The target is a nucleotidyltransferase domain-containing protein from Methanosarcinales.

Target sequence: MPEPPAPMQDKSVKTTELEPLPKGWEVVMYLKKVIRSLEIEAYKIFIFGSRARGESTVRSDYDFLILIKEKIDFEKKREVIRAVRRRMSERLIPVDMFIISTEEFEKYRTIVGNIVYSASREGIEI

Starting minibinder: QNGPLAKADYINKKGNYISATVRRDVDKGKKTEYTLSLLELDENLNHKRKYIPFKSLKEAAKAFKSASKKYPPLTDEKELKKQYSNLEKLIKKQ

Predicted starting complex, target first:
Amino acid sequence: MPEPPAPMQDKSVKTTELEPLPKGWEVVMYLKKVIRSLEIEAYKIFIFGSRARGESTVRSDYDFLILIKEKIDFEKKREVIRAVRRRMSERLIPVDMFIISTEEFEKYRTIVGNIVYSASREGIEI
Amino acid sequence: QNGPLAKADYINKKGNYISATVRRDVDKGKKTEYTLSLLELDENLNHKRKYIPFKSLKEAAKAFKSASKKYPPLTDEKELKKQYSNLEKLIKKQ
């Protein structure tokens, strides 16, 4: 019987053992808290990307799609995204975030190559 | 009309995150289904989700409320009461 290949050993990051990172669900909790503190009404929130696929590393971004019932203007959307990223980065949590309306979600969820398509297929509604 | 009607978050005995959601789903045959969705996440976001069906929104809401007797909530009390109130309003509309 062929012997299975030995697992690859990553020795490039040693210091993270001394600086504990938040648990995955703690990141989910922090995001929800930050979103609630901002003046938007999130209808649904999805985590997607490598974290949802179980393919992440300790340094992988957390990819979130925020679904809102009604469109908000571009300036408000940009302000919200920047505020979320700032608060999460204060806790060393790298976040990628997208905000779309339910109308946009239904429009783009079937379009291969769109991030909405990816989130709709692999996303974990939190 | 479909989708989440209420949400609350908890920590279970294993130290894993639980998100409880009351859902309403309208079938093609016009039969409305109510479920309690329980999402469990561990520290690495490994997940499993369980759906518990109910004959009515009232019974789904009862099950949703009972979760706070079983696990310490992560959703603060004010927000939890708001979620309960939203469900009561919907029940009254039926």

Every structure here, and every verdict on whether a swap helps, hurts or preserves binding, is computed rather than measured.

Is binding gained or reduced when the binder's Ser19 is swapped to Arg? Reduced, and greatly, according to the prediction. Ser19, on the second strand, only grazes the target's Lys32 and Ile126, and with arginine there the binder cannot be reliably placed. A long, positive side chain plausibly crowds this spot and repels the lysine. The starting design remains the incumbent, the best so far and the base for each new trial.

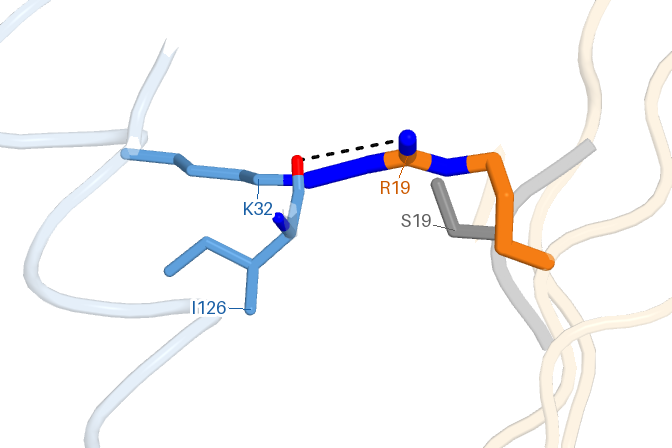
Ser19 to Arg beside the target's Lys32 and Ile126, with the old side chain in gray, the new one in orange and target residues in blue. In every panel, a dashed line is a polar contact in that particular model; some don't hold up in repeat predictions, and the text doesn't count them.

Is Leu41 to Phe likely to harm binding? Yes, the predicted harm is large. Leu41, on the binder's third strand, lightly touches the target's Trp25 and Val28. Phenylalanine is also hydrophobic, but its rigid ring may need more room than this surface allows. The variant yields no trustworthy complex in which to check that idea, and leucine stays.

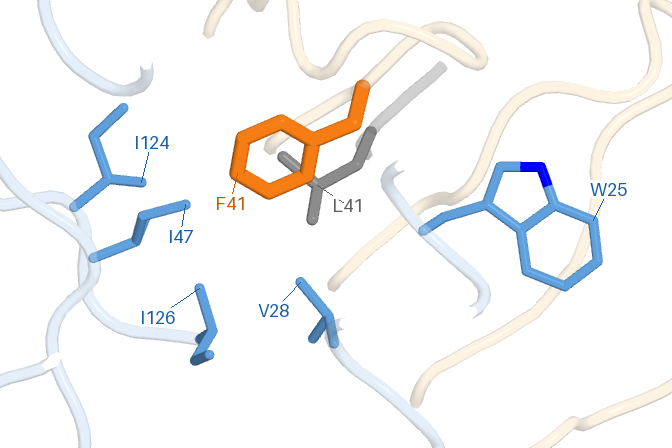
Leu41 to Phe, with the target's Trp25, Val28, Ile47, Ile124 and Ile126.

Would Ser19 to Glu, together with His47 to Phe, leave the binder binding any differently from the incumbent? Yes, far more weakly in the prediction, with no convincing docked arrangement. Glutamate might seem a natural partner for the target's Lys32, but it is considerably larger than serine. Meanwhile, phenylalanine replaces a fourth-strand histidine that rests against the target's Ile124. This trial cannot divide the blame, and both swaps are dropped.

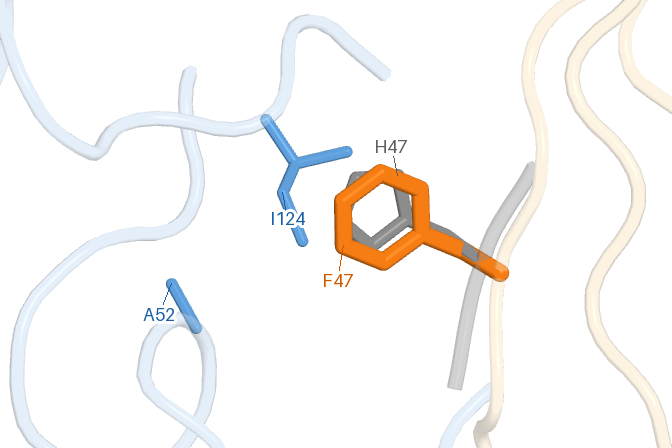
His47 to Phe, with the variant laid onto the earlier design's pose near the target's Ala52 and Ile124.

Does Glu79 to Lys make this binder stickier? No, it is predicted to be less sticky. Glu79, on the binder's second helix, lies against the target's Arg36, so lysine puts one positive charge beside another. Elsewhere, the binder's Asp9 loses its salt bridge to the target's Lys32, and the binder's Asn2 and Pro4 lose hold of the target's Tyr43. New packing between the binder's Leu45 and the target's Ile47 apparently does not compensate. Repulsion may be shifting the whole fit, and Glu79 stays.

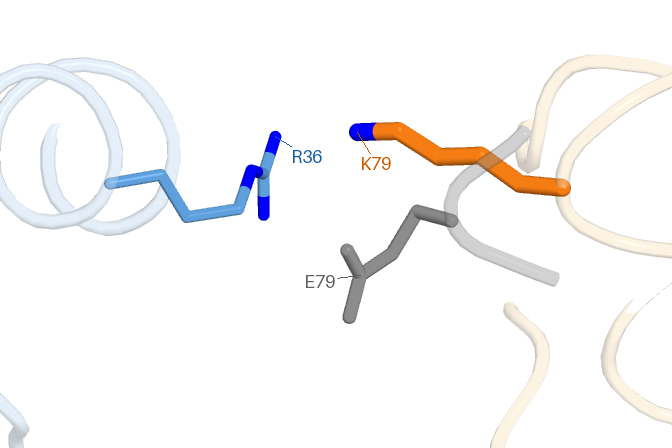
Glu79 to Lys beside the target's Arg36.

Is binding gained or reduced with Asn2 to Ser and Glu43 to Asp? Gained, the prediction says. Ser2 keeps the backbone hydrogen bond to the target's Tyr43. Asp43, in a binder loop, still packs against the target's Lys23 and bonds backbone to backbone with its Gly24, but now also hydrogen bonds to its Trp25. The shorter acid probably sits at a better distance from the tryptophan, though neither swap is tested alone. Both enter the new incumbent.

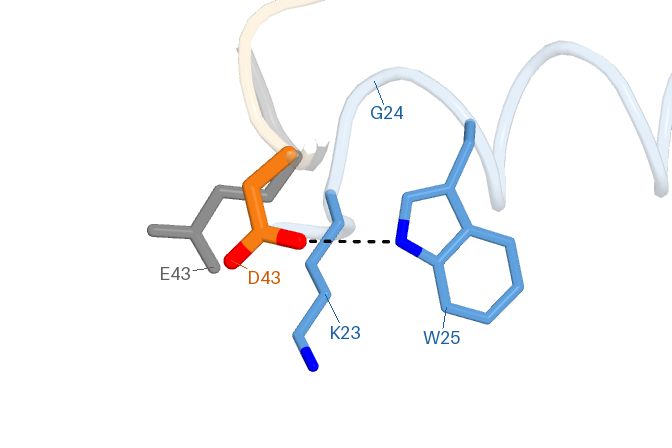
Glu43 to Asp, with the target's Lys23, Gly24 and Trp25.

Are Asp43 to Ala and His47 to Arg likely to be harmful together? Yes, binding is expected to fall. Ala43 retains the contacts with the target's Lys23 and Gly24, but a methyl group cannot make the hydrogen bond to its Trp25. Arg47 still leans on the target's Ile124, as histidine does. The missing bond is the visible cost, yet the arginine may also contribute. The incumbent stands.

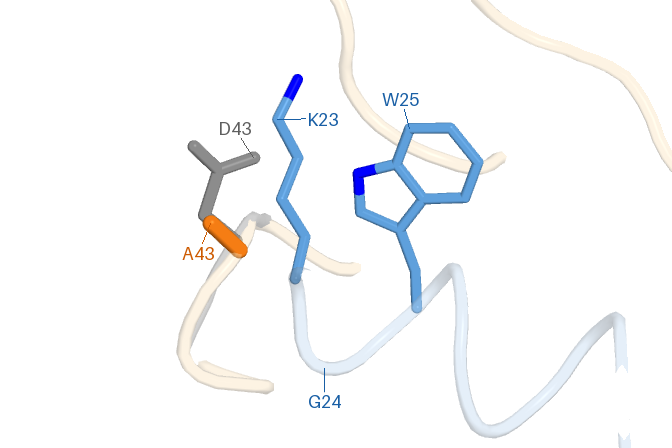
Asp43 to Ala near the target's Lys23, Gly24 and Trp25.

Would His47 to Phe, by itself, change how the binder holds the target? Yes, the predicted hold is much weaker, and no dependable binding geometry emerges. Phenylalanine could in principle cover the target's Ile124, but it is larger than histidine and lacks the ring nitrogens, so size or polarity may matter here. This swap could also account for the earlier loss alongside Ser19 to Glu, leaving that glutamate's own effect unknown. His47 is retained.

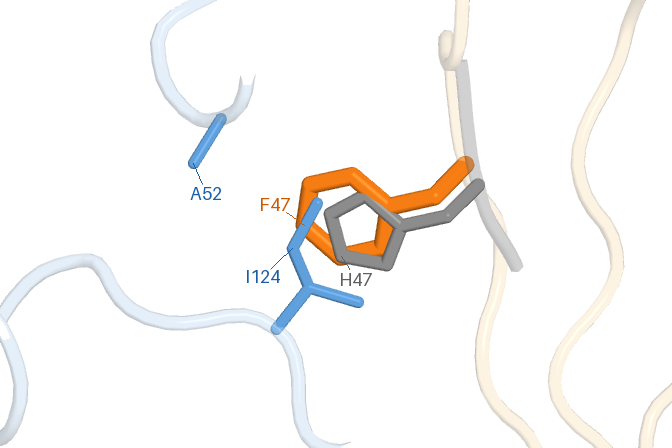
His47 to Phe, with the target's Ala52 and Ile124.

Do Asp9 to Arg and Leu41 to Met make the binder stickier? No, far less sticky as modelled, and its position on the target becomes uncertain. In the incumbent, Asp9 on the first strand touches the target's Met29 and forms a salt bridge with its Lys32, while the binder's Leu41 sits against the target's Val28. Reversing the charge would turn that bridge into a repulsion, which makes arginine a strong suspect, although the more flexible methionine cannot be cleared. Neither is kept.

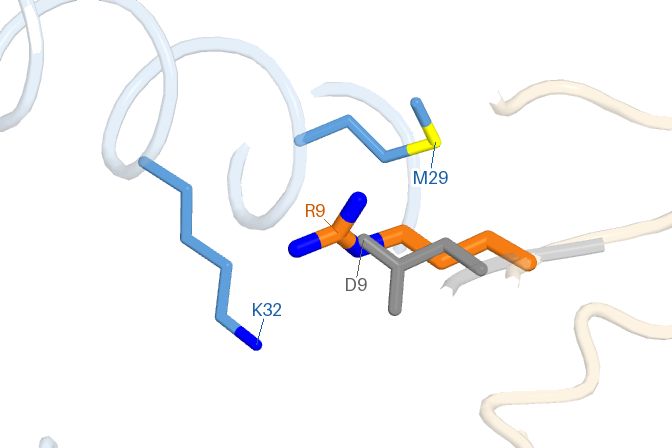
Asp9 to Arg beside the target's Met29 and Lys32.

Does binding rise or fall with Tyr17 to Trp and Asp43 to Tyr? It is predicted to fall steeply, leaving no credible complex. Tyr17, on the binder's second strand, lays its ring against the target's helical Trp25, Val28 and Met29 and hydrogen bonds to its Lys32. Tryptophan is bulkier and lacks the hydroxyl, while tyrosine at 43 puts a large ring where a small acid bonds to the target's Trp25. Either could spoil the fit, and both are discarded.

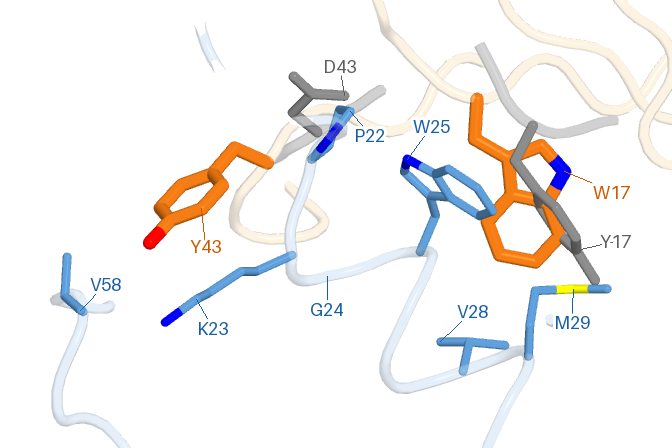
Tyr17 to Trp and Asp43 to Tyr, with target residues including Lys23, Gly24, Trp25, Val28 and Met29.

Is Asp42 to Asn likely to hurt binding? No, it is predicted to be neutral. This third-strand residue only brushes the target's Trp25, whether as acid or amide. The swap removes a charge while preserving shape, which suggests that the charge does little for this interface. With no clear gain, the incumbent keeps Asp42.

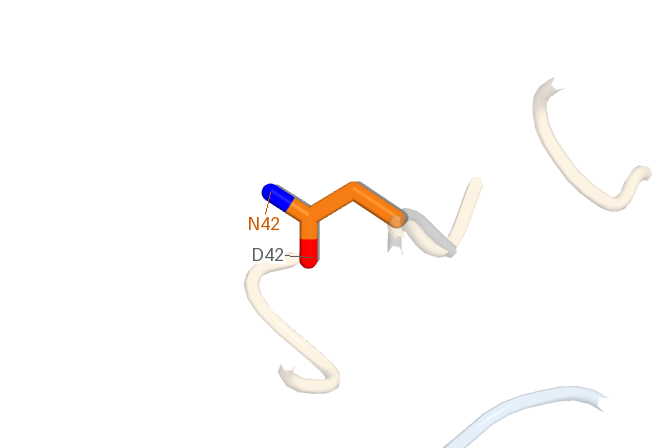
Asp42 to Asn, with no target residue close enough to be drawn.

Would His47 to Arg alone make the binder behave any differently from the incumbent? Yes, it is computed to bind far more weakly. Arginine maintains contact with the target's Ile124 and even adds a hydrogen bond to the backbone of its Gly123, so the contacts do not explain the loss. Perhaps confining a long, charged chain costs more than the bond returns. The drop is larger than when Asp43 to Ala accompanies this swap, a warning that effects need not add up. Histidine stays.

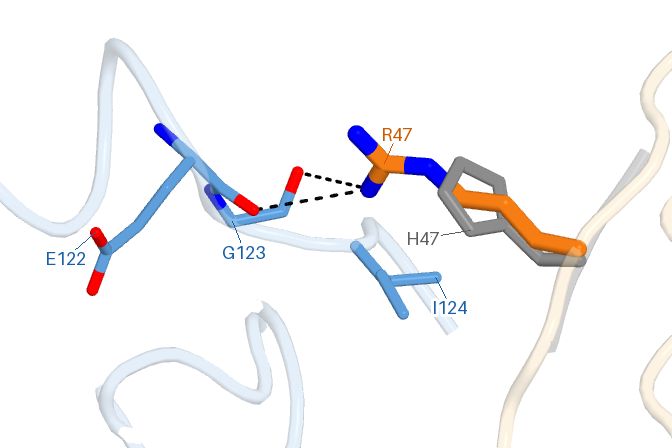
His47 to Arg, with the target's Glu122, Gly123 and Ile124.

Is the binder any stickier with Asp43 to Ala and Gln83 to Glu? No, it is expected to be less sticky. Position 83, on the binder's second helix, makes no lasting target contact in either form, whereas Ala43 again gives up the hydrogen bond to the target's Trp25. Both trials containing this alanine lose ground, which supports a role for the bond, although each carries another swap. The incumbent is unchanged.

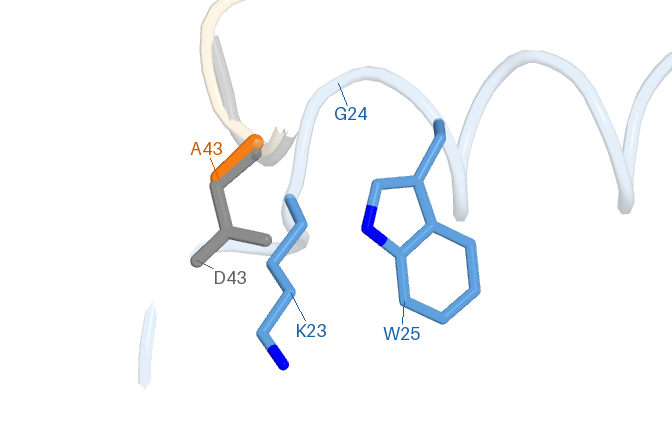
Asp43 to Ala, with the target's Lys23, Gly24 and Trp25.

Is binding gained or reduced with Ile11 to Val and Leu39 to Asn? Sharply reduced in the prediction, with no well-defined placement. The binder's Ile11, on the first strand, presses against the target's Trp25, and the binder's Leu39, on the third, covers the target's Ile124 and Ile126. Valine shortens one hydrophobic side chain and asparagine makes the other polar, so packing could suffer at either site. Neither swap goes forward.

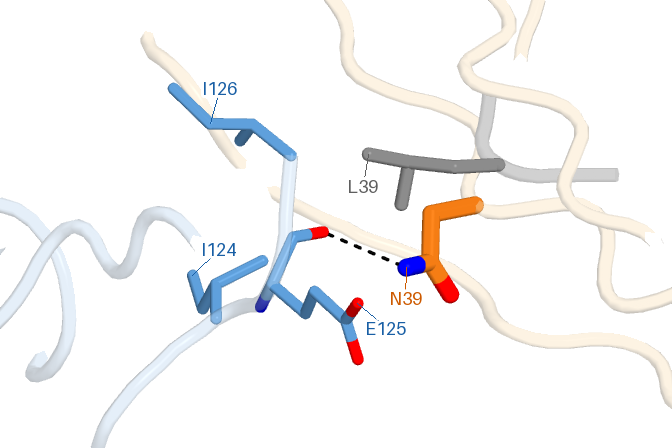
Leu39 to Asn beside the target's Ile124, Glu125 and Ile126.

Should we expect Leu39 to Ser to harm binding? Yes, the modelled damage is severe, and again the binder finds no reliable seat. A small, polar serine is unlikely to cover the target's Ile124 and Ile126 as leucine does. Because this swap comes alone, it points directly to the value of Leu39, probably as a hydrophobic anchor. The leucine remains.

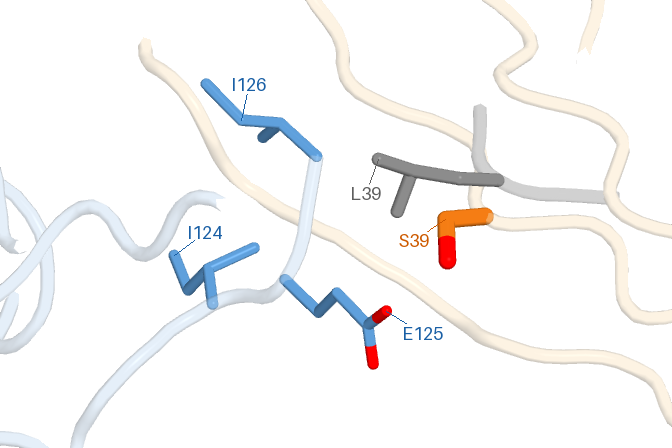
Leu39 to Ser beside the target's Ile124, Glu125 and Ile126.

Would Asp25 to His leave the binder binding any differently? Yes, more strongly, by prediction. Neither residue at this second-strand position keeps in steady touch with the target, so the contacts offer no explanation. Removing a negative charge might affect the binder's own sheet, but that is conjecture. His25 joins the incumbent.

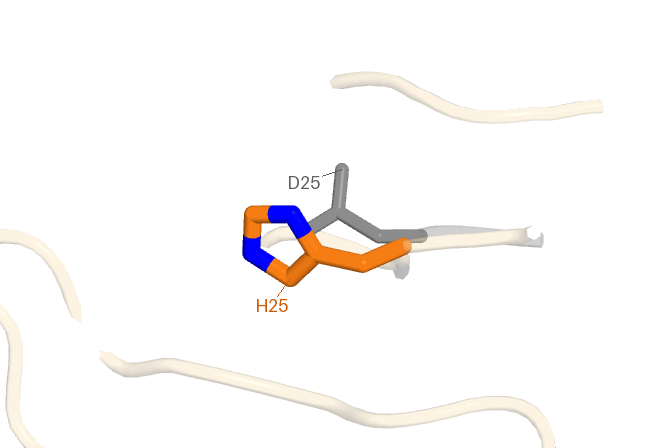
Asp25 to His, with no target residue near enough to be drawn.

Does Pro53 to Thr make this binder stickier? Yes, it is predicted to be stickier. Position 53, on the fourth strand, has no persistent target contact before or after, but other contacts shift. The binder's Arg23 gains a hydrogen bond to the backbone of the target's Tyr43 and now packs against the target's Lys44 without the earlier close approach of like charges. The binder's Leu41 settles against the target's Val28, while the binder's Ser2 loses its backbone bond to the target's Tyr43. Threonine suits a strand better than proline, which lacks a backbone NH, so a more regular sheet may underlie these changes. Thr53 is carried forward.

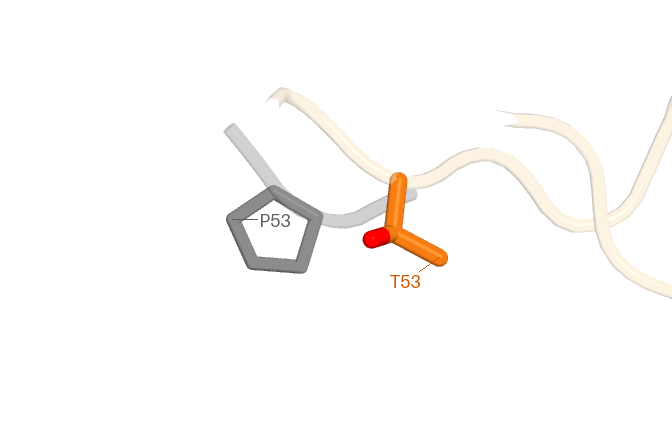
Pro53 to Thr, with no target residue close enough to appear.

Is binding gained or reduced with His47 to Tyr? Reduced, by a wide predicted margin. Tyrosine still lies against the target's Ile124, so no lost contact accounts for the result. Phenylalanine, arginine and tyrosine differ in charge and polarity, yet all are larger than histidine and all fare badly, which suggests that a compact side chain fits best. The incumbent keeps His47.

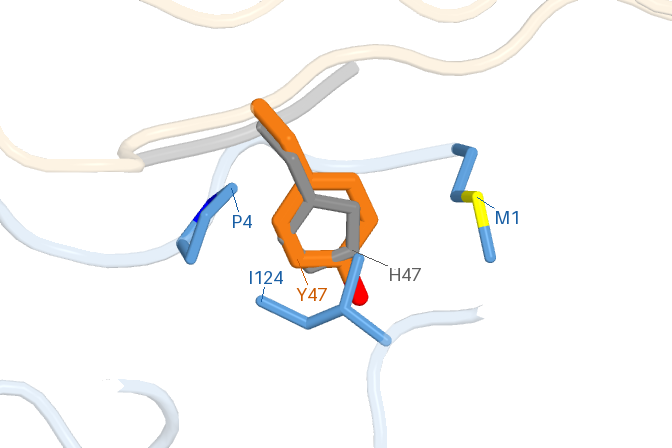
His47 to Tyr, with the target's Met1, Pro4 and Ile124.

Is Ser56 to Thr likely to be harmful? No, computed binding is about the same. This binder loop position has no sustained contact with the target in either form, and threonine keeps the hydroxyl while adding only a methyl group, presumably too little to matter here. Ser56 stays.

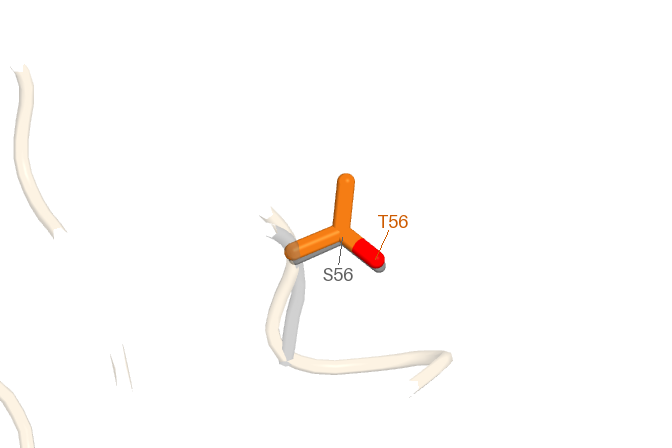
Ser56 to Thr, with no target residue within drawing range.

The best design overall carries Asn2 to Ser, Asp25 to His, Glu43 to Asp and Pro53 to Thr. It is predicted to bind far better than the starting design, and its interface is modelled with confidence.

Final sequence: QSGPLAKADYINKKGNYISATVRRHVDKGKKTEYTLSLLELDDNLNHKRKYITFKSLKEAAKAFKSASKKYPPLTDEKELKKQYSNLEKLIKKQ

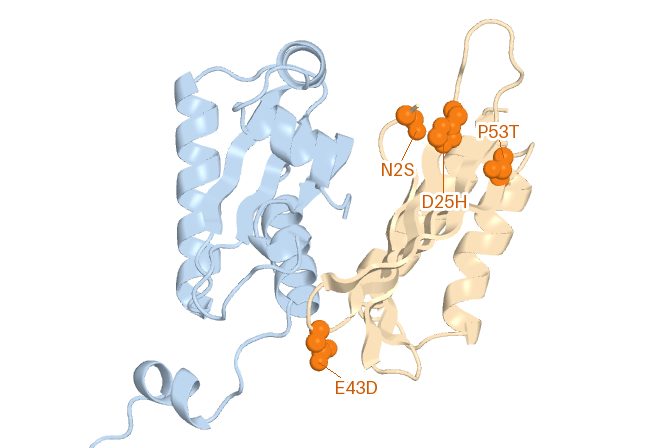
The whole final complex, with the target in pale blue, the binder in pale orange and the side chains that differ from the start as orange spheres.

So what does this target want from a binder? The predictions favor closely fitted hydrophobic side chains presented by a sheet. The target's helical patch of Trp25, Val28 and Met29 is covered by the binder's Ile11, Tyr17, Leu41 and Leu74. The target's Ile124 and Ile126 meet the binder's Leu39, with His47 also resting on the former. The clearest evidence, from single swaps, favors leucine at binder positions 39 and 41 and histidine at 47.

Around that packing, the predictions favor well-matched polar partners. The target's Lys32 takes a salt bridge from the binder's Asp9 and hydrogen bonds from its Tyr17 and Ser19. A short acid at binder position 43 reaches the target's Trp25, an acid at 79 suits the target's Arg36, and the binder's Arg23 and Arg49 engage the target's Glu125. Away from the interface, histidine at binder position 25 and threonine at 53 are favored, presumably through indirect effects. The changes the predictions advise against in the binder are positive charge at 19, 79 and probably 9, a small polar residue at 39, extra bulk at 41 or 47, and, less certainly, giving up the side-chain hydrogen bond at 43.